The starting design is a 92-residue minibinder that rests two helices, its first and fourth, against a bacterial BrnT family toxin.

Target sequence: MKFEWDESKRLSNIRKHGIDFSDVPVVFNGLIVTVEDERFDYGEQRFVTFGLLQGYLVAVVHTESYDYIRIISTRKATKNEQKTYFEQI

Starting design: MSEEDREDAEFLARAMKKHRDRAIAALENREALRKFIPEEKREAFLELLKMNPLSLSSDELRRAVVGFAELMNVLMAVEEEARRRASGQQQQ

Predicted complex (target, then binder):
Amino acid sequence: MKFEWDESKRLSNIRKHGIDFSDVPVVFNGLIVTVEDERFDYGEQRFVTFGLLQGYLVAVVHTESYDYIRIISTRKATKNEQKTYFEQI
Amino acid sequence: MSEEDREDAEFLARAMKKHRDRAIAALENREALRKFIPEEKREAFLELLKMNPLSLSSDELRRAVVGFAELMNVLMAVEEEARRRASGQQQQ
């Protein structure tokens, strides 16, 4: 599985959330819960993956293709998202 | 505790109950665990499983949520290793 991201989005995510996309691929090696993100018509299919990163449960917004994941944003999971994670693992 | 904290604690308690027997069995298998975590971490996970989430402060509850997620990730790794050994395919 390959990972990619927009560099300006990586820097923005560090400023906003304190999370560097370069650390995020490890989330996908653990127990994850993935849901489709249907909040908007993005013109592409987007997903939210919940998993463990560096002592926090995080929500990773991404796209997928056959061999790669493009990371769009990553933040700490909300309490409701933590409940979703535990319901499905 | 607040109503929100109570709901979170009840939710964690249900999640822990769902996986408790499986988690304890894995944590008691010290030989299988030596590849993944030190003994101190194993003991901490066993203590986590004894906690009553409804008796925790907000900070303790937040840490317990993360600790339980960590435990479930360790269980996944142990179970994958056991499946590989049982199948024999990892040795080819």

Every structure and binding outcome here is predicted by computation, and none has been measured.

On binder helix 1, Glu4, Asp5, Glu7 and Asp8 form salt bridges with the target's Lys79 and Lys83, while the binder's Lys18 and His19 hydrogen-bond to the backbone of target Ile89. Helix 4 covers a largely hydrophobic target surface that includes Leu31, Leu52, Leu57 and Phe86. Each step makes one binder mutation in the current lead, the best design so far.

## Step 1: Ala69Tyr

Could you tell me whether Ala69Tyr improves affinity for the target?

Result: No, predicted affinity drops sharply. Ala69, on helix 4, sits against the target's Leu57 and Phe86, and with tyrosine the binder cannot be placed confidently. There is probably no room for a ring where a methyl group fits.

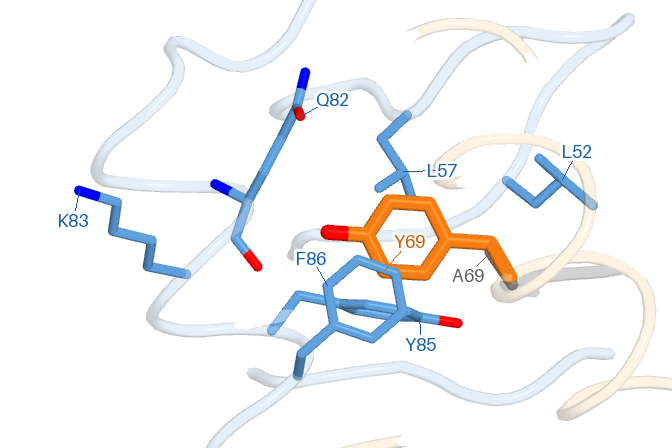
Ala69Tyr laid onto the earlier pose, with the old side chain gray, the new one orange and target residues, including Leu57 and Phe86, blue. The close-ups each come from a single predicted structure, whose polar contacts are dashed; a bond that most other predictions lack is treated as absent in the text.

## Step 2: Met76Arg

Is binding impaired by Met76Arg?

Result: No, predicted binding is preserved. Arginine keeps the helix 4 methionine's contacts with target Gly30 and Leu31 and adds hydrogen bonds to the backbone of target Asn29 and Gly30. These bring no clear benefit, so the starting design remains the current lead.

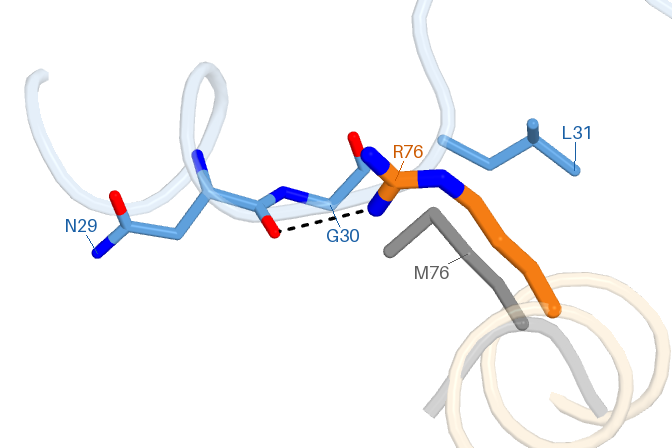
Met76Arg beside target Asn29, Gly30 and Leu31.

## Step 3: Asn73Leu

Does Asn73Leu make the design bind better?

Result: No, it is predicted to bind far worse. Asn73, on helix 4, hydrogen-bonds to the target's Leu31 backbone and to its Tyr85. Leucine's side chain can make neither bond, which may be why no reliable complex emerges.

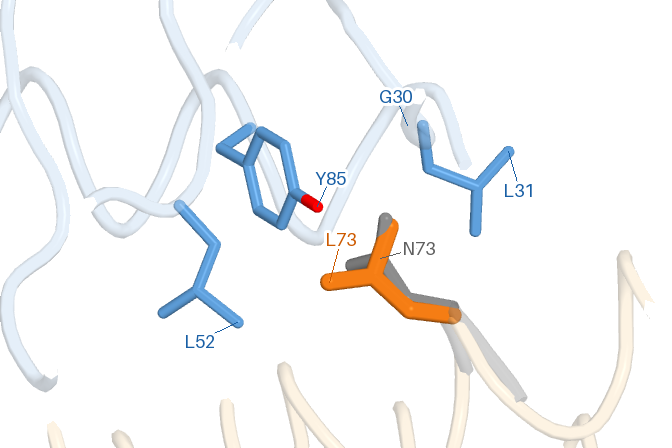
Asn73Leu overlaid on the earlier pose, near target Gly30, Leu31 and Tyr85.

## Step 4: Phe11Ala

Is the Phe11Ala variant predicted to improve on the current lead?

Result: Yes, it is an improvement and becomes the current lead. On helix 1, Phe11 lies against target Lys83 and Glu87, whereas alanine touches only Lys83. Elsewhere, binder Asp8 gains packing against target Lys79, and binder Leu12 meets target Phe86. Binder Met72 shifts from target Ile89 to Leu31, while binder Glu4 loses its salt bridge and Ala69 its contact with target Phe86. Removing a bulky ring from beside charged residues may let the helices settle more comfortably.

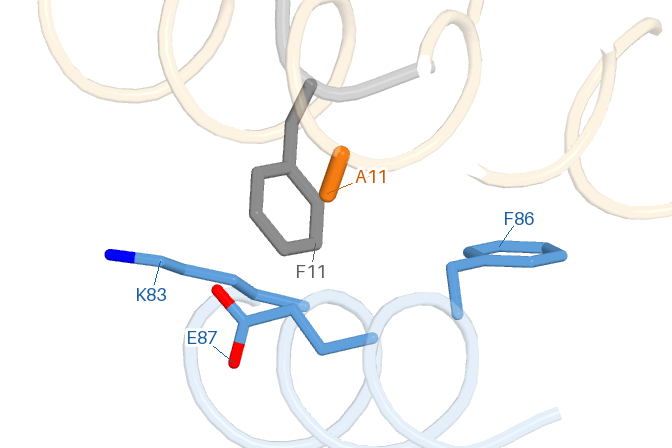
Phe11Ala with target Lys83, Phe86 and Glu87.

## Step 5: Met72Glu

Is Met72Glu likely to make the binder stickier toward the target?

Result: No, it is expected to be much less sticky. Met72, on helix 4, rests on target Leu31, and the glutamate variant has no dependable bound arrangement. Burying a charge against leucine is a plausible cause.

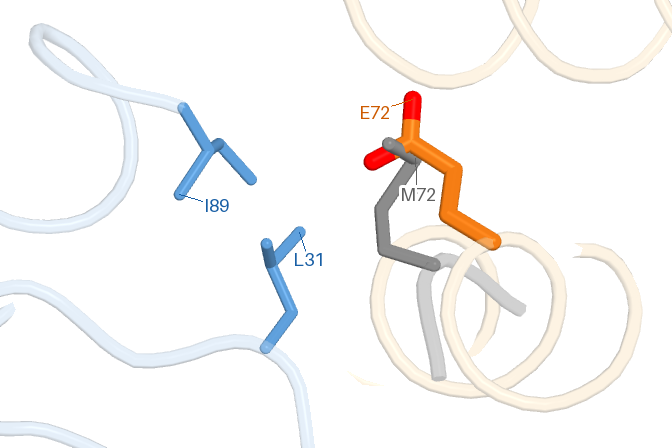
Met72Glu superimposed on the earlier pose, near target Leu31 and Ile89.

## Step 6: Met76Arg

You need a binder at least as good as the current lead, which now carries Phe11Ala. Does adding Met76Arg clear that bar?

Result: No, its predicted binding falls short. Arginine again keeps methionine's contacts and bonds to the backbone of target Asn29 and Gly30, and binder Met72 regains target Ile89. The contacts do not explain the decline, but notice that a mutation neutral in one design can be costly in another.

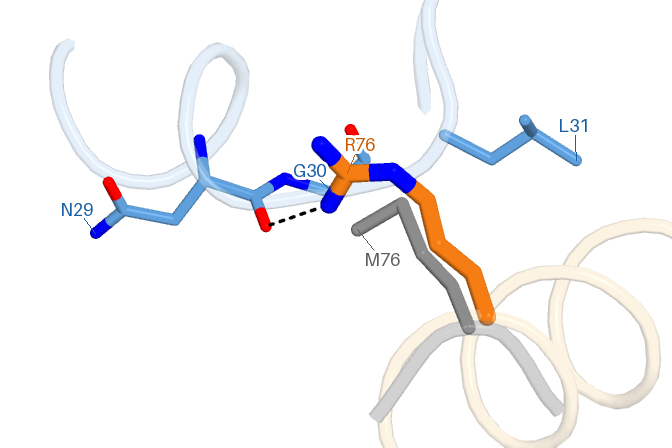
Met76Arg with target Asn29, Gly30 and Leu31.

## Step 7: Glu70Ile

Can you say whether Glu70Ile improves affinity?

Result: No, computed affinity falls steeply. Glu70, on helix 4, leans on target Leu52, so a hydrophobic replacement looks reasonable, yet the variant's placement is uncertain. Perhaps isoleucine, branched close to the backbone, fits poorly where glutamate can both pack and keep its charged tip in water.

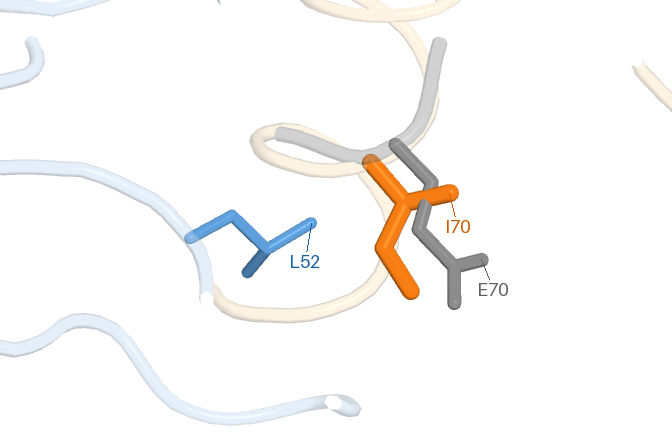
Glu70Ile next to target Leu52.

## Step 8: Phe68Tyr

Does Phe68Tyr impair binding?

Result: Yes, modelled binding is severely impaired. Phe68, on helix 4, contacts target Phe86, and tyrosine leaves no convincing complex. The only addition is a hydroxyl, which may end up in a hydrophobic space without a hydrogen-bond partner.

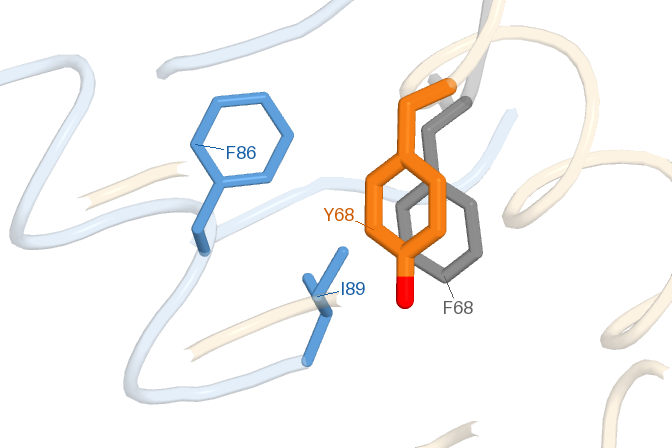
Phe68Tyr laid onto the earlier pose, beside target Phe86 and Ile89.

## Step 9: Arg62Gln

A quick question: does Arg62Gln make the design bind better?

Result: Yes, predicted binding goes up, and the mutation joins Phe11Ala in the current lead. Arg62, on helix 4, has no consistent target partner, but glutamine hydrogen-bonds to target Gln82. Binder Asp8 also gains a bond to that residue, while binder Glu4 loses its packing against target Lys79. The new bonds may account for the gain, as may removing a positive charge near the target's lysines.

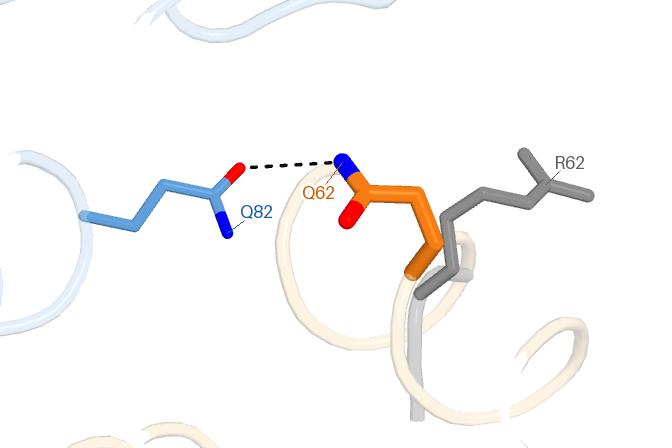
Arg62Gln with target Gln82.

## Step 10: Asp8Leu

Would you expect the Asp8Leu variant to improve on the current lead?

Result: Yes, it is a large predicted improvement and is carried forward. On helix 1, Asp8's hydrogen bond to target Gln82 gives way to a leucine nestled among the target's Lys79, Gln82, Lys83 and Phe86. Binder Glu7 gains a salt bridge to target Lys83, and binder Arg14 loses one to target Glu87. Lysines have long hydrocarbon stems, and together with the phenylalanine ring these probably form a niche that suits leucine.

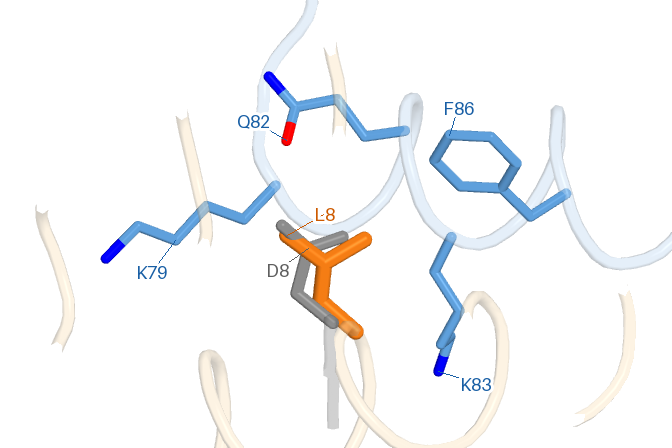
Asp8Leu among target Lys79, Gln82, Lys83 and Phe86.

## Step 11: Val66Ile

Is Val66Ile likely to make the binder stickier?

Result: No, predicted binding is about the same, and valine stays. Val66, on helix 4, touches target Gly55, and isoleucine also reaches target Tyr56. Binder Val65 loses contact with target Leu57, however, so the changes may cancel.

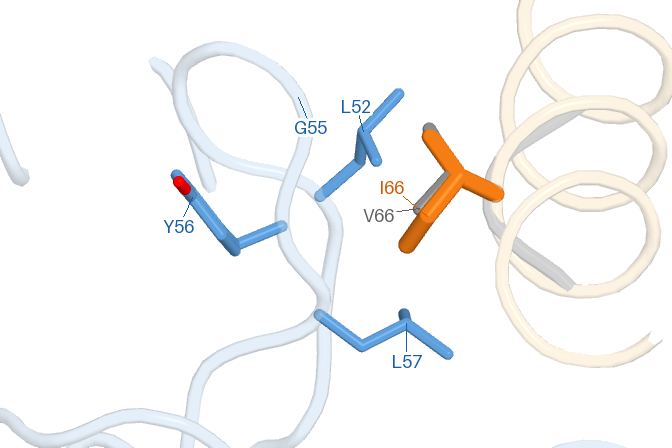
Val66Ile near target Gly55, Tyr56 and Leu57.

## Step 12: Leu12Arg

Suppose you need to at least match the current lead. Does Leu12Arg manage it?

Result: No, it is predicted to fall far short. Leu12, on helix 1, lies against target Phe86, and arginine yields no trustworthy docked structure. A long, charged side chain probably disrupts the hydrophobic packing around that ring.

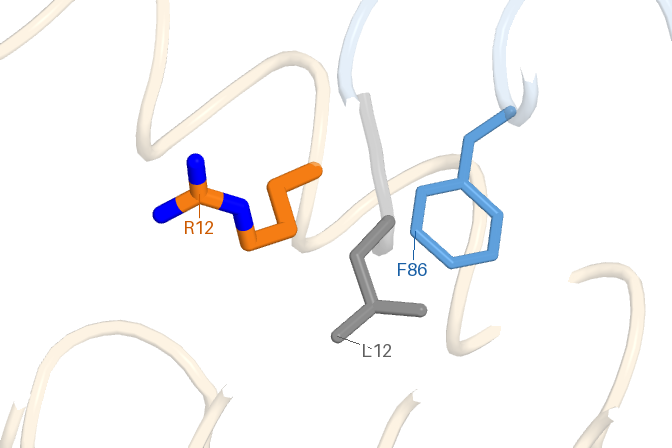
Leu12Arg overlaid on the earlier pose, beside target Phe86.

## Step 13: His19Lys

Could you judge whether His19Lys improves affinity?

Result: No, computed affinity is steady, and histidine stays. His19, on helix 1, contacts target Ile89 and bonds to its backbone, while lysine only grazes it. Binder Lys18 also stops packing against that residue as binder Met72 starts to. The histidine's bond seems dispensable, or its loss is compensated.

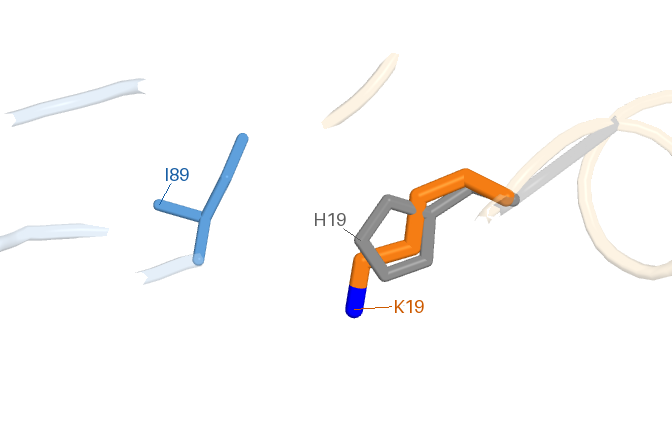
His19Lys next to target Ile89.

## Step 14: Val65Leu

Is binding weakened by Val65Leu?

Result: No, modelled binding is preserved, and the current lead stands. Val65, on helix 4, touches target Leu57, Gln82 and Phe86, of which leucine keeps only Phe86. Binder Leu8 loses that ring, and binder Ala69 trades target Leu57 for Leu52. The interface appears to absorb the extra bulk by repacking.

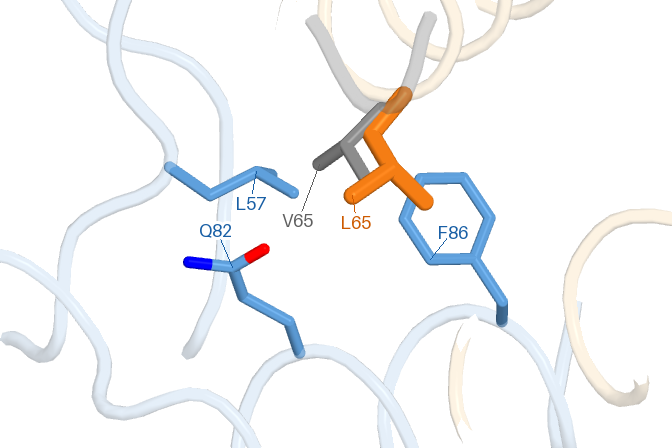
Val65Leu with target Leu57, Gln82 and Phe86.

## Step 15: Asp5Glu

Does Asp5Glu help the design bind its target?

Result: No, predicted binding stays about the same, so aspartate is kept. On helix 1, Asp5's salt bridge with target Lys79 becomes a simple packing contact. That bridge probably contributes little, as is common for charge pairs exposed to water.

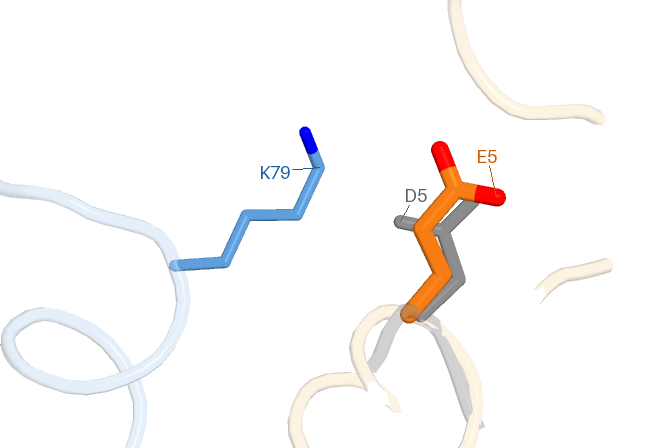
Asp5Glu beside target Lys79.

## Step 16: Met72Tyr

Is the Met72Tyr variant predicted to be an advance on the current lead?

Result: No, it is a large setback. Tyrosine keeps methionine's contact with target Leu31 and adds target Ile89, and binder Ala69 gains target Leu52 and Tyr85. Further along helix 4, Asn73 and Met76 both lose target Gly30. The rigid ring may push this end of the helix away from the target's loop, despite the added contacts.

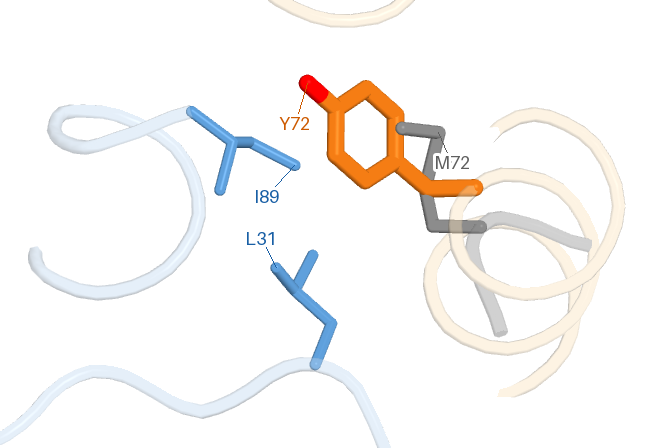
Met72Tyr with target Leu31 and Ile89.

## The resulting design

The best design of the series is Asp8Leu/Phe11Ala/Arg62Gln, predicted to bind far better than the starting design.

Final sequence: MSEEDRELAEALARAMKKHRDRAIAALENREALRKFIPEEKREAFLELLKMNPLSLSSDELQRAVVGFAELMNVLMAVEEEARRRASGQQQQ

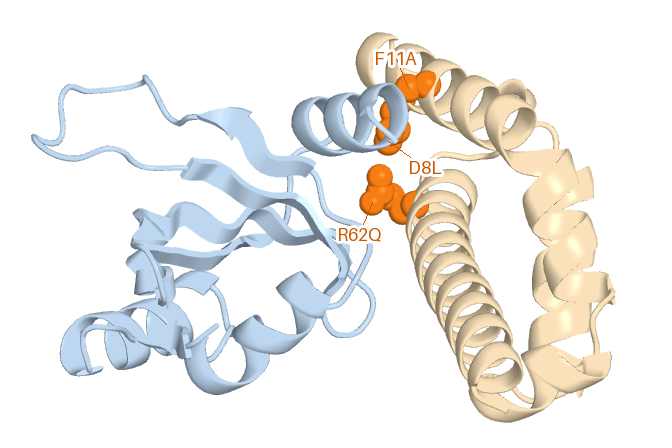
The whole final complex, with the target pale blue, the binder pale orange and the Asp8Leu/Phe11Ala/Arg62Gln side chains as orange spheres.

The predictions favor a binder that surrounds target Phe86 with nonpolar side chains: Leu8, Leu12 and Ala15 from helix 1, and Val65 and Phe68 from helix 4. Leucine does much better than aspartate at binder position 8, even beside the target's lysines. Position 11 prefers a small alanine to phenylalanine, and position 62 a neutral glutamine that can bond to target Gln82.

Along binder helix 4, the predictions favor keeping a small Ala69 against target Leu57, Glu70 against target Leu52, a flexible Met72 against target Leu31, and Asn73 bonded to that leucine's backbone. The substitutions tried at binder positions 5, 19, 65 and 66 make little difference, and arginine at 76 is neutral at best. For predicted binding, avoid charge at 12 or 72, tyrosine at 68, 69 or 72, and hydrophobic replacements for the polar residues at 70 and 73.